Target, FMN reductase from Aliidongia dinghuensis: MGLVPAAVTIITARHGALRNGLTATAVTSVSAEPPQLLICVNRQASAEPLIDGAGRFAVNILTPAHEDAARRFAQSKLSAEERFAGGWIDLPSGVPALADALAVFDCRVVQQSRLGTHSLFIGEVLEIATGAGEPLLYHAGRYRTLA

Starting antibody Fv, numbered sequentially along each chain: VH: EVQLQESGPSLVKPSQTLSLTCSVTGDDVAYGIWSWIRKFPGNKLEYMGYIIGEEQTVYHPSLKSRISITRDTSKNQYYLQLNSVTTEDTATYYCAREPYDYWGQGTSVTVSS VL: DIVLTQSPATLSVTPGDSVSLSCRASQSIGDELHWYQQKSHESPRLLIKYASELLSGIPSRFSGSGSGTDFTLSINSVETEDFGMYFCQQDYGDYFTFGGGTKLEIK

Predicted complex (target, then binder):
């Protein structure tokens, strides 16, 4: 699986006074009408209970300019404050979003399942924001760009 | 089927600590968000706080100096501790799972000399 | 804290009447407003989430509307089992709050 190039995302959520997120490459389109996507989140991830409790999340599609953010949200030992260092705005829902993301999908959970070590969330896409640039990729253990 | 049940004393003296237990069946307290909510005489509801993830807690600012919410995953229980109670803490106490579609039956607590 | 102001405090009606209950937030909360019913000696029961999404098993005579700061719970043709307290609750802010409640009572 490390040989399959994937677009890098940050999944973000907010519940009350808490916000967090995680770097992810496993985001899949599920339906076009209504627009829905699937995310797969480790049940041990600090962001998982926020997604579960709030029933809301955002998928932030990254550009190469966001590689440092991708690294921060992949580090399990960083605090949420350390992860959200600069460049984040609040969506109208209060969910954090990356201001200059390639795209942001603002989602509401419509279905979830707990499968072994992971939670699956199906989100209906409520809003889409698009930016400019190229995707940040992950391949063979490295962050990559389109050449 | 998820069920929540409060237990603890119905009478507590002022200045003492109120301790309540929520016993959970049909779900795992290690996951999700587990809340305490109280209803005062006069039907005013107050969200007291919750526990989430690996022992993260959020408390209402008015209670922050006196409240503690903890859990024991081996017993599938979570707890409310409210220190230095006064007669103003007389209420019915509820445990609930977010997004609040599962509530306990409530336990009435009177704070009185 | 986000203050939720419910009005009226008491609404006296005859079964068959249609009613609307108001909840106003002290700041915009999007659609993060939820409605609960609490009958005497019972736990609160969630009726509507996200301002307008009716939960499964709740009679279709209940509906919700609004966004931002002004929200309404409507009951079309009140039935005798509908009398009780109704609360709005927000989970938008850092700290969640309930409105003061509306008592729906028989005239």
């Amino acid at each position: 699986m490390g040989l399959v190039p994937a677009a890098v995302t940050i999944i973000t959520a907010r519940h009350g006074a808490l916000r967090n997120g995680l770097t992810a490459t496993a985001v899949t389109s599920v339906s076009a009408e209504p627009p829905q996507l699937l995310i797969c989140v480790n049940r041990q991830a600090s962001a998982e209970p926020l997604i579960d409790g709030a029933g809301r999340f955002a998928v932030n599609i990254l550009t190469p300019a966001h590689e440092d953010a991708a690294r921060r949200f992949a580090q399990s030992k960083l605090s949420a404050e350390e992860r959200f260092a600069g460049g984040w705005i609040d969506l109208p829902s209060g969910v954090p979003a990356l201001a200059d993301a390639l795209a942001v999908f603002d989602c509401r959970v419509v279905q979830q399942s707990r499968l072994g070590t992971h939670s699956l969330f199906i989100g209906e896409v409520l809003e889409i924001a698009t930016g400019a640039g190229e995707p940040l990729l992950y391949h063979a253990g490295r962050y990559r760009t389109l050449a | 089927e998820v069920q929540l049940q409060e237990s603890g004393p119905s009478l507590v003296k002022p200045s003492q600590t109120l301790s309540l237990t929520c016993s959970v069946t049909g779900d795992d307290v290690a996951y999700g968000i587990w809340s305490w909510i109280r209803k005062f005489p006069g039907n005013k509801l107050e969200y007291m706080g919750y526990i989430i993830g690996e022992e993260q807690t959020v408390y209402h600012p008015s209670l922050k100096s006196r409240i503690s919410i903890t859990r024991d995953t081996s017993k599938n229980q979570y707890y409310l501790q409210l220190n230095s109670v006064t007669t103003e803490d007389t209420a019915t106490y509820y445990c609930a799972r977010e997004p609040y579609d599962y509530w306990g039956q409530g336990t009435s607590v009177t704070v009185s000399s | 804290d986000i203050v939720l102001t419910q009005s009226p405090a008491t609404l006296s009606v005859t079964p068959g009447d249609s009613v609307s209950l108001s909840c106003r937030a002290s700041q915009s909360i999007g659609d993060e407003l939820h409605w609960y019913q609490q009958k005497s000696h019972e736990s609160p029961r969630l009726l509507i989430k996200y301002a307008s999404e009716l939960l499964s098993g709740i009679p279709s005579r209940f509906s919700g509307s609004g966004s931002g700061t002004d929200f309404t719970l409507s009951i079309n043709s009140v039935e005798t089992e509908d009398f009780g307290m109704y609360f709005c609750q927000q989970d938008y802010g850092d700290y969640f709050t309930f409105g003061g409640g509306t008592k729906l009572e028989i005239k």

Every structure and binding outcome here is computed, and none is measured.

## Mutant 1

How does binding shift, if at all, with heavy-chain Gly32→His and light-chain Tyr92→Arg?

Result: Predicted binding shifts upward from the start, making this the running best. Glycine only grazes the target, whereas His32 hydrogen-bonds to target Asp52. Arg92 keeps the backbone hydrogen bond to target Arg14 and adds one to the backbone of target Pro92, though it puts a positive charge beside Arg14. The new bonds may outweigh that repulsion and the salt bridges lost elsewhere.

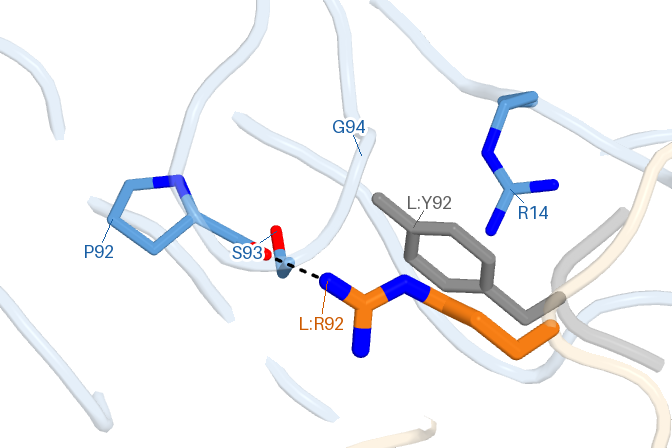
Light-chain Tyr92→Arg, with the old side chain gray, the new one orange, and target Arg14, Pro92 and Ser93 blue. These views use one predicted model apiece and draw its polar contacts as dashes; a bond that most other predictions lack is treated as absent in the text.

## Mutant 2

Is the mutant with heavy-chain Tyr50→Lys and light-chain Arg92→Phe going to bind worse?

Result: Yes, far worse than the running best in the prediction. Tyr50 hydrogen-bonds to both the side chain and backbone of target His15, and lysine loses the backbone bond. Phe92 gives up contact with target Pro92 and Ser93. A flexible, charged lysine probably replaces the tyrosine ring poorly.

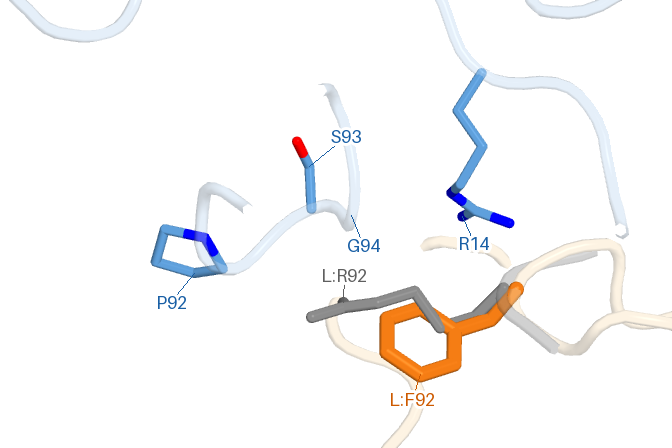
Light-chain Arg92→Phe with target Arg14, Pro92 and Ser93.

## Mutant 3

With heavy-chain Tyr50→His and light-chain Asp94→Phe, does the antibody become less sticky?

Result: Yes, it is predicted to be much less sticky. In the running best, Tyr50 holds target His15 and Asp94 pairs backbone to backbone with target Ala17. The mutant cannot be placed reliably on the target, so its contacts offer no explanation.

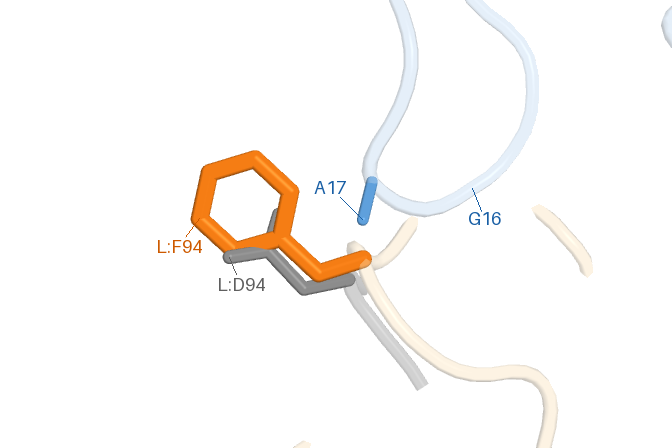
Light-chain Asp94→Phe with target Gly16 and Ala17.

## Mutant 4

Do heavy-chain Ile33→Leu and light-chain Arg92→Ile strengthen, weaken or preserve binding?

Result: They weaken it, by this estimate. Leu33 lies against target His15 and Gly53, as isoleucine does. Ile92 still meets target Ser93 but loses the hydrogen bonds to Arg14 and Pro92, which may cost more than new salt bridges from light-chain Glu32 repay.

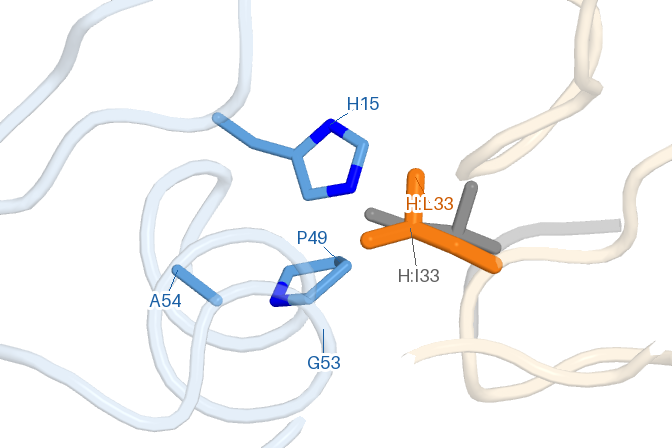
Heavy-chain Ile33→Leu with target His15, Pro49 and Gly53.

## Mutant 5

Verdict on heavy-chain Glu98→Asp with light-chain Arg92→Phe?

Result: Neutral for predicted binding, so the running best stays. The shorter acid keeps the hydrogen bond to target His15. Phe92 removes the positive charge beside target Arg14, which now forms a salt bridge with light-chain Asp94. Losing the bonds from Arg92 to target Pro92 and from heavy-chain Tyr50 to the His15 side chain may offset this.

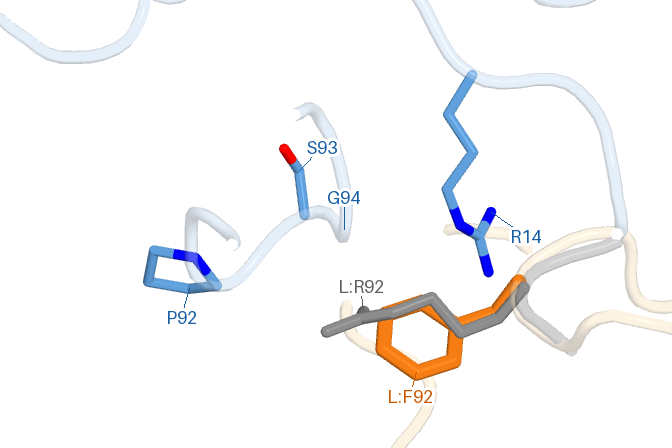
Light-chain Arg92→Phe with target Arg14, Pro92 and Ser93.

## Mutant 6

Is heavy-chain Gln56→Tyr with heavy-chain Glu98→His worth pursuing?

Result: No, it is expected to bind far worse. Before the change, Gln56 rests on target Leu18 and Glu98 hydrogen-bonds to target His15. Rings may fit badly at either site, but no dependable arrangement of the complex emerges to show this.

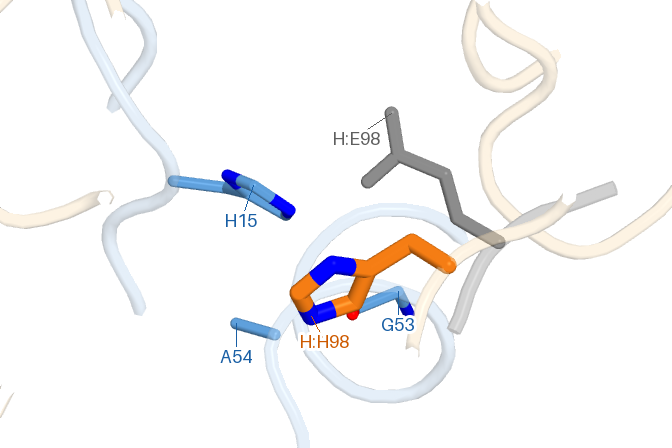
Heavy-chain Glu98→His with target His15, Gly53 and Ala54.

## Mutant 7

How does binding shift, if at all, with heavy-chain Glu55→Asp and light-chain Arg92→Phe?

Result: Computed binding shifts upward, and both mutations join the running best. Phe92 keeps the backbone bond to target Arg14 and the contact with Ser93, without arginine's like charge. Light-chain Glu32 gains salt bridges to target Arg56 and Arg108. Charge relief plausibly helps, but Phe92 also appears in mutants 2 and 5, so its partner seems to matter. Neither acid at position 55 touches the target steadily, leaving that mutation's role unexplained.

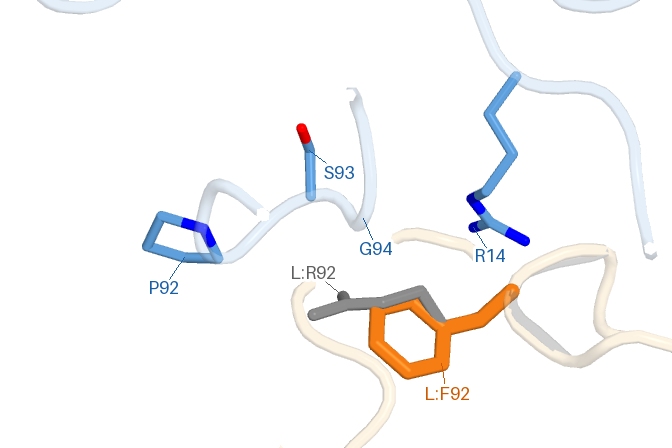
Light-chain Arg92→Phe with target Arg14, Pro92 and Ser93.

## Mutant 8

Will heavy-chain Gln56→Trp and light-chain Gly93→Tyr make the antibody bind worse?

Result: Yes, far worse, as modelled. Trp56 meets target Leu18 as glutamine does, and Tyr93, like glycine, only brushes target Arg14 and Gly16. The added bulk finds no new partner while contacts elsewhere reshuffle, and the size of the drop is not clearly explained.

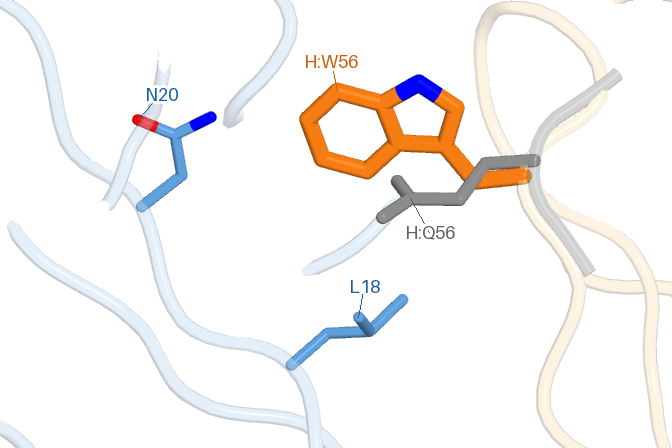
Heavy-chain Gln56→Trp with target Leu18 and Asn20.

## Mutant 9

With heavy-chain Ile52→Val and Tyr100→Leu, does the antibody become less sticky?

Result: No, it is predicted to be stickier, and both mutations are carried forward. The smaller Val52 keeps target Pro49 but releases Leu50, which heavy-chain Ile33 takes up, while heavy-chain Val58 reaches target Ala17. Trimming may let these nonpolar side chains settle more snugly. Position 100 has no lasting target contact either way, though an indirect contribution is possible.

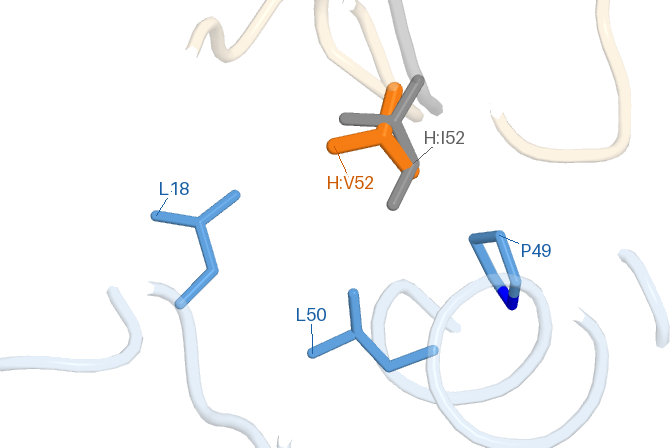
Heavy-chain Ile52→Val with target Leu18, Pro49 and Leu50.

## Mutant 10

Do light-chain Phe92→Tyr and Asp94→Glu strengthen, weaken or preserve binding?

Result: They roughly preserve it, by this estimate, and neither is kept. Tyr92 adds a hydrogen bond to the backbone of target Pro92. The longer Glu94 keeps its backbone pairing with target Ala17 but loses the salt bridge to Arg14. Gain and loss may cancel.

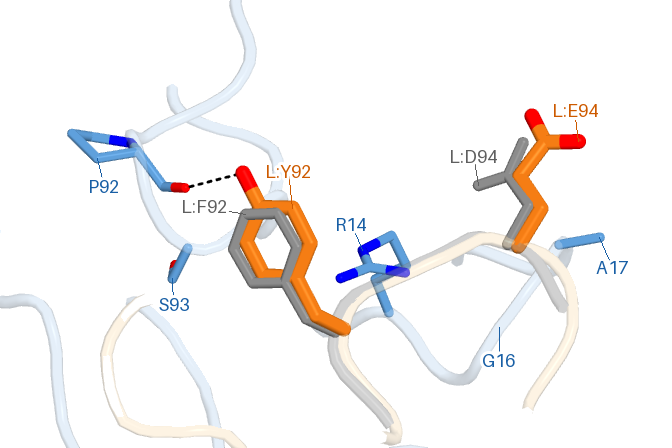
Light-chain Phe92→Tyr and Asp94→Glu with target Arg14, Ala17, Pro92 and Ser93.

## Mutant 11

Verdict on heavy-chain Glu98→Gln with light-chain Tyr50→Glu?

Result: Strongly detrimental to predicted binding. Gln98 keeps its contacts with target His15 but carries no charge. Light-chain Tyr50 lies against target Arg108, whereas glutamate forms no salt bridge there and merely skims target Ala54. Heavy-chain packing on target Leu18 and Leu50 also thins. The lost ring, the lost charge or both could be responsible.

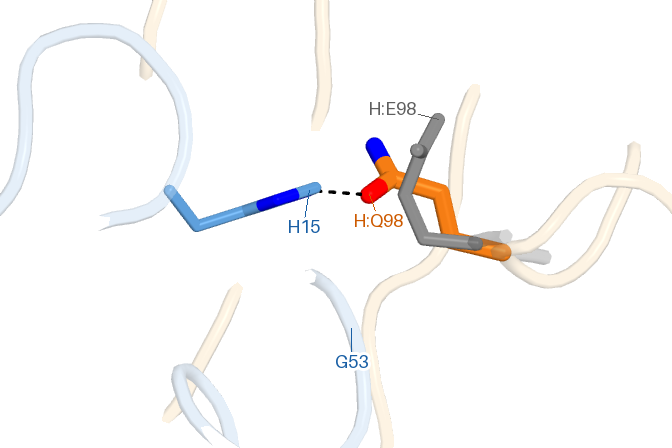
Heavy-chain Glu98→Gln with target His15 and Gly53.

## Mutant 12

Is heavy-chain His32→Gln with heavy-chain Ile33→Met worth pursuing?

Result: No, it is computed to bind far worse. Gln32 keeps the hydrogen bond to target Asp52 and adds one to Arg114. Ile33 spans target His15, Pro49 and Leu50, but Met33 touches only His15. Losing the branched side chain's fit against the helix is a plausible cause, although neither mutation is tested alone.

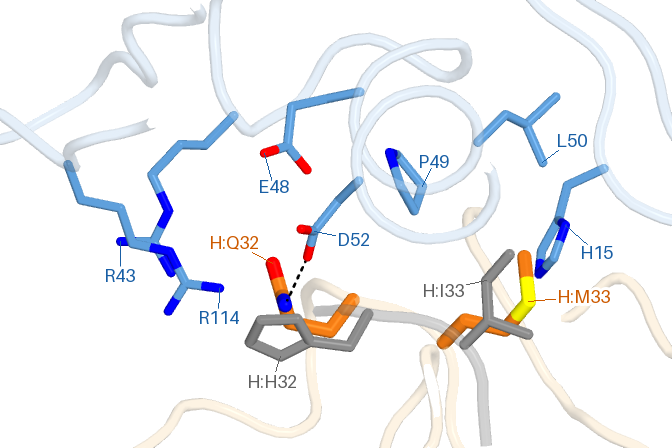
Heavy-chain His32→Gln and Ile33→Met with target His15, Pro49, Leu50, Asp52 and Arg114.

## Mutant 13

How does binding shift, if at all, with heavy-chain Tyr50→Met and Pro99→Tyr?

Result: Predicted binding shifts downward. Met50 retains contact with target His15 and Leu18 but, lacking a hydroxyl, loses the bond to the His15 backbone. Pro99 hardly reaches the target, while Tyr99 hydrogen-bonds to the backbone of target Ala54 and Gly55. Those gains apparently fail to cover the lost bond and a broken salt bridge between light-chain Glu32 and target Arg108.

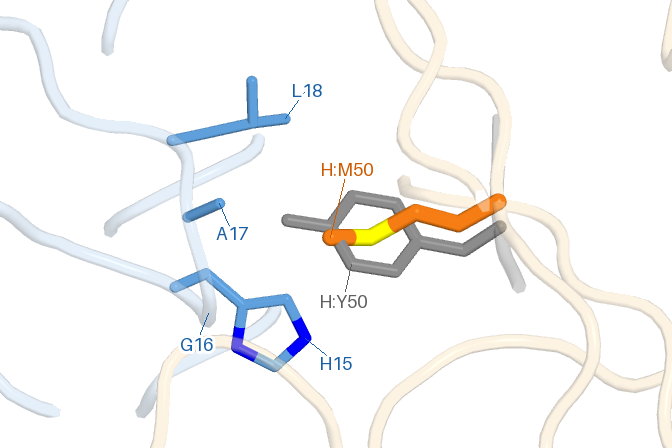
Heavy-chain Tyr50→Met with target His15 and Leu18.

## Mutant 14

Is the mutant with heavy-chain Tyr31→Arg and Gln56→Arg going to bind worse?

Result: Yes, worse in the prediction. Tyr31 leans on target Arg43 and hydrogen-bonds to Gln44. Arg31 loses that bond and sets a positive charge beside Arg43, a likely source of repulsion. Arg56 keeps glutamine's contact with target Leu18.

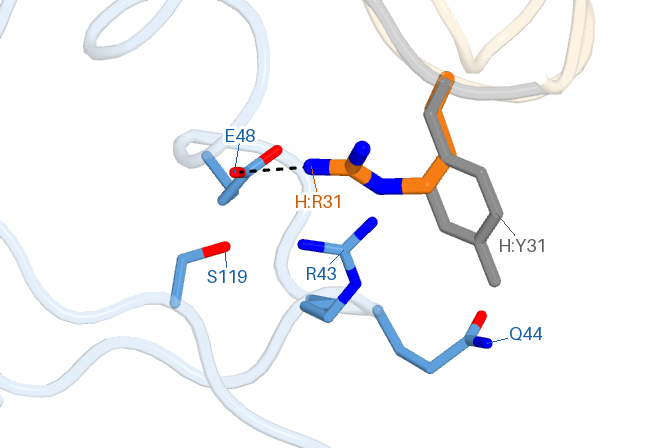
Heavy-chain Tyr31→Arg with target Arg43 and Gln44.

## The overall best

Which design comes out ahead?

Mutant 9 does, with far better predicted binding than the start and a confidently modelled interface. It carries heavy-chain Gly32→His, Ile52→Val, Glu55→Asp and Tyr100→Leu, plus light-chain Tyr92→Phe.

Its sequence: VH: EVQLQESGPSLVKPSQTLSLTCSVTGDDVAYHIWSWIRKFPGNKLEYMGYIVGEDQTVYHPSLKSRISITRDTSKNQYYLQLNSVTTEDTATYYCAREPLDYWGQGTSVTVSS VL: DIVLTQSPATLSVTPGDSVSLSCRASQSIGDELHWYQQKSHESPRLLIKYASELLSGIPSRFSGSGSGTDFTLSINSVETEDFGMYFCQQDFGDYFTFGGGTKLEIK

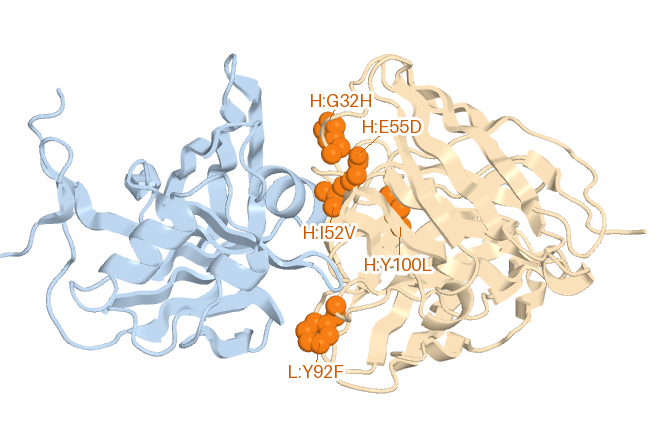
The final complex, with the target pale blue, the antibody pale orange and side chains that differ from the start as orange spheres.

## What the target wants

What do the predictions favor?

They favor surrounding target His15 with heavy-chain Tyr50, branched Ile33 and an acid at 98, together with light-chain Phe96. Compact nonpolar side chains at heavy-chain 33, 52 and 58 cover target Pro49, Leu50, Ala17 and Leu18. Heavy-chain Tyr31 and His32 supply hydrogen bonds to target Gln44 and Asp52.

On the light chain, they favor acids and rings facing the target's arginines: Asp31, Glu32 and Tyr50 around target Arg56 and Arg108, and Asp94 with an uncharged aromatic residue at 92 near target Arg14.

Because the mutations come in pairs, individual blame is tentative. Still, the predictions argue against replacing either chain's Tyr50, swapping heavy-chain Ile33 for leucine or methionine, adding bulk at heavy-chain 56, or placing a positive charge beside target Arg43.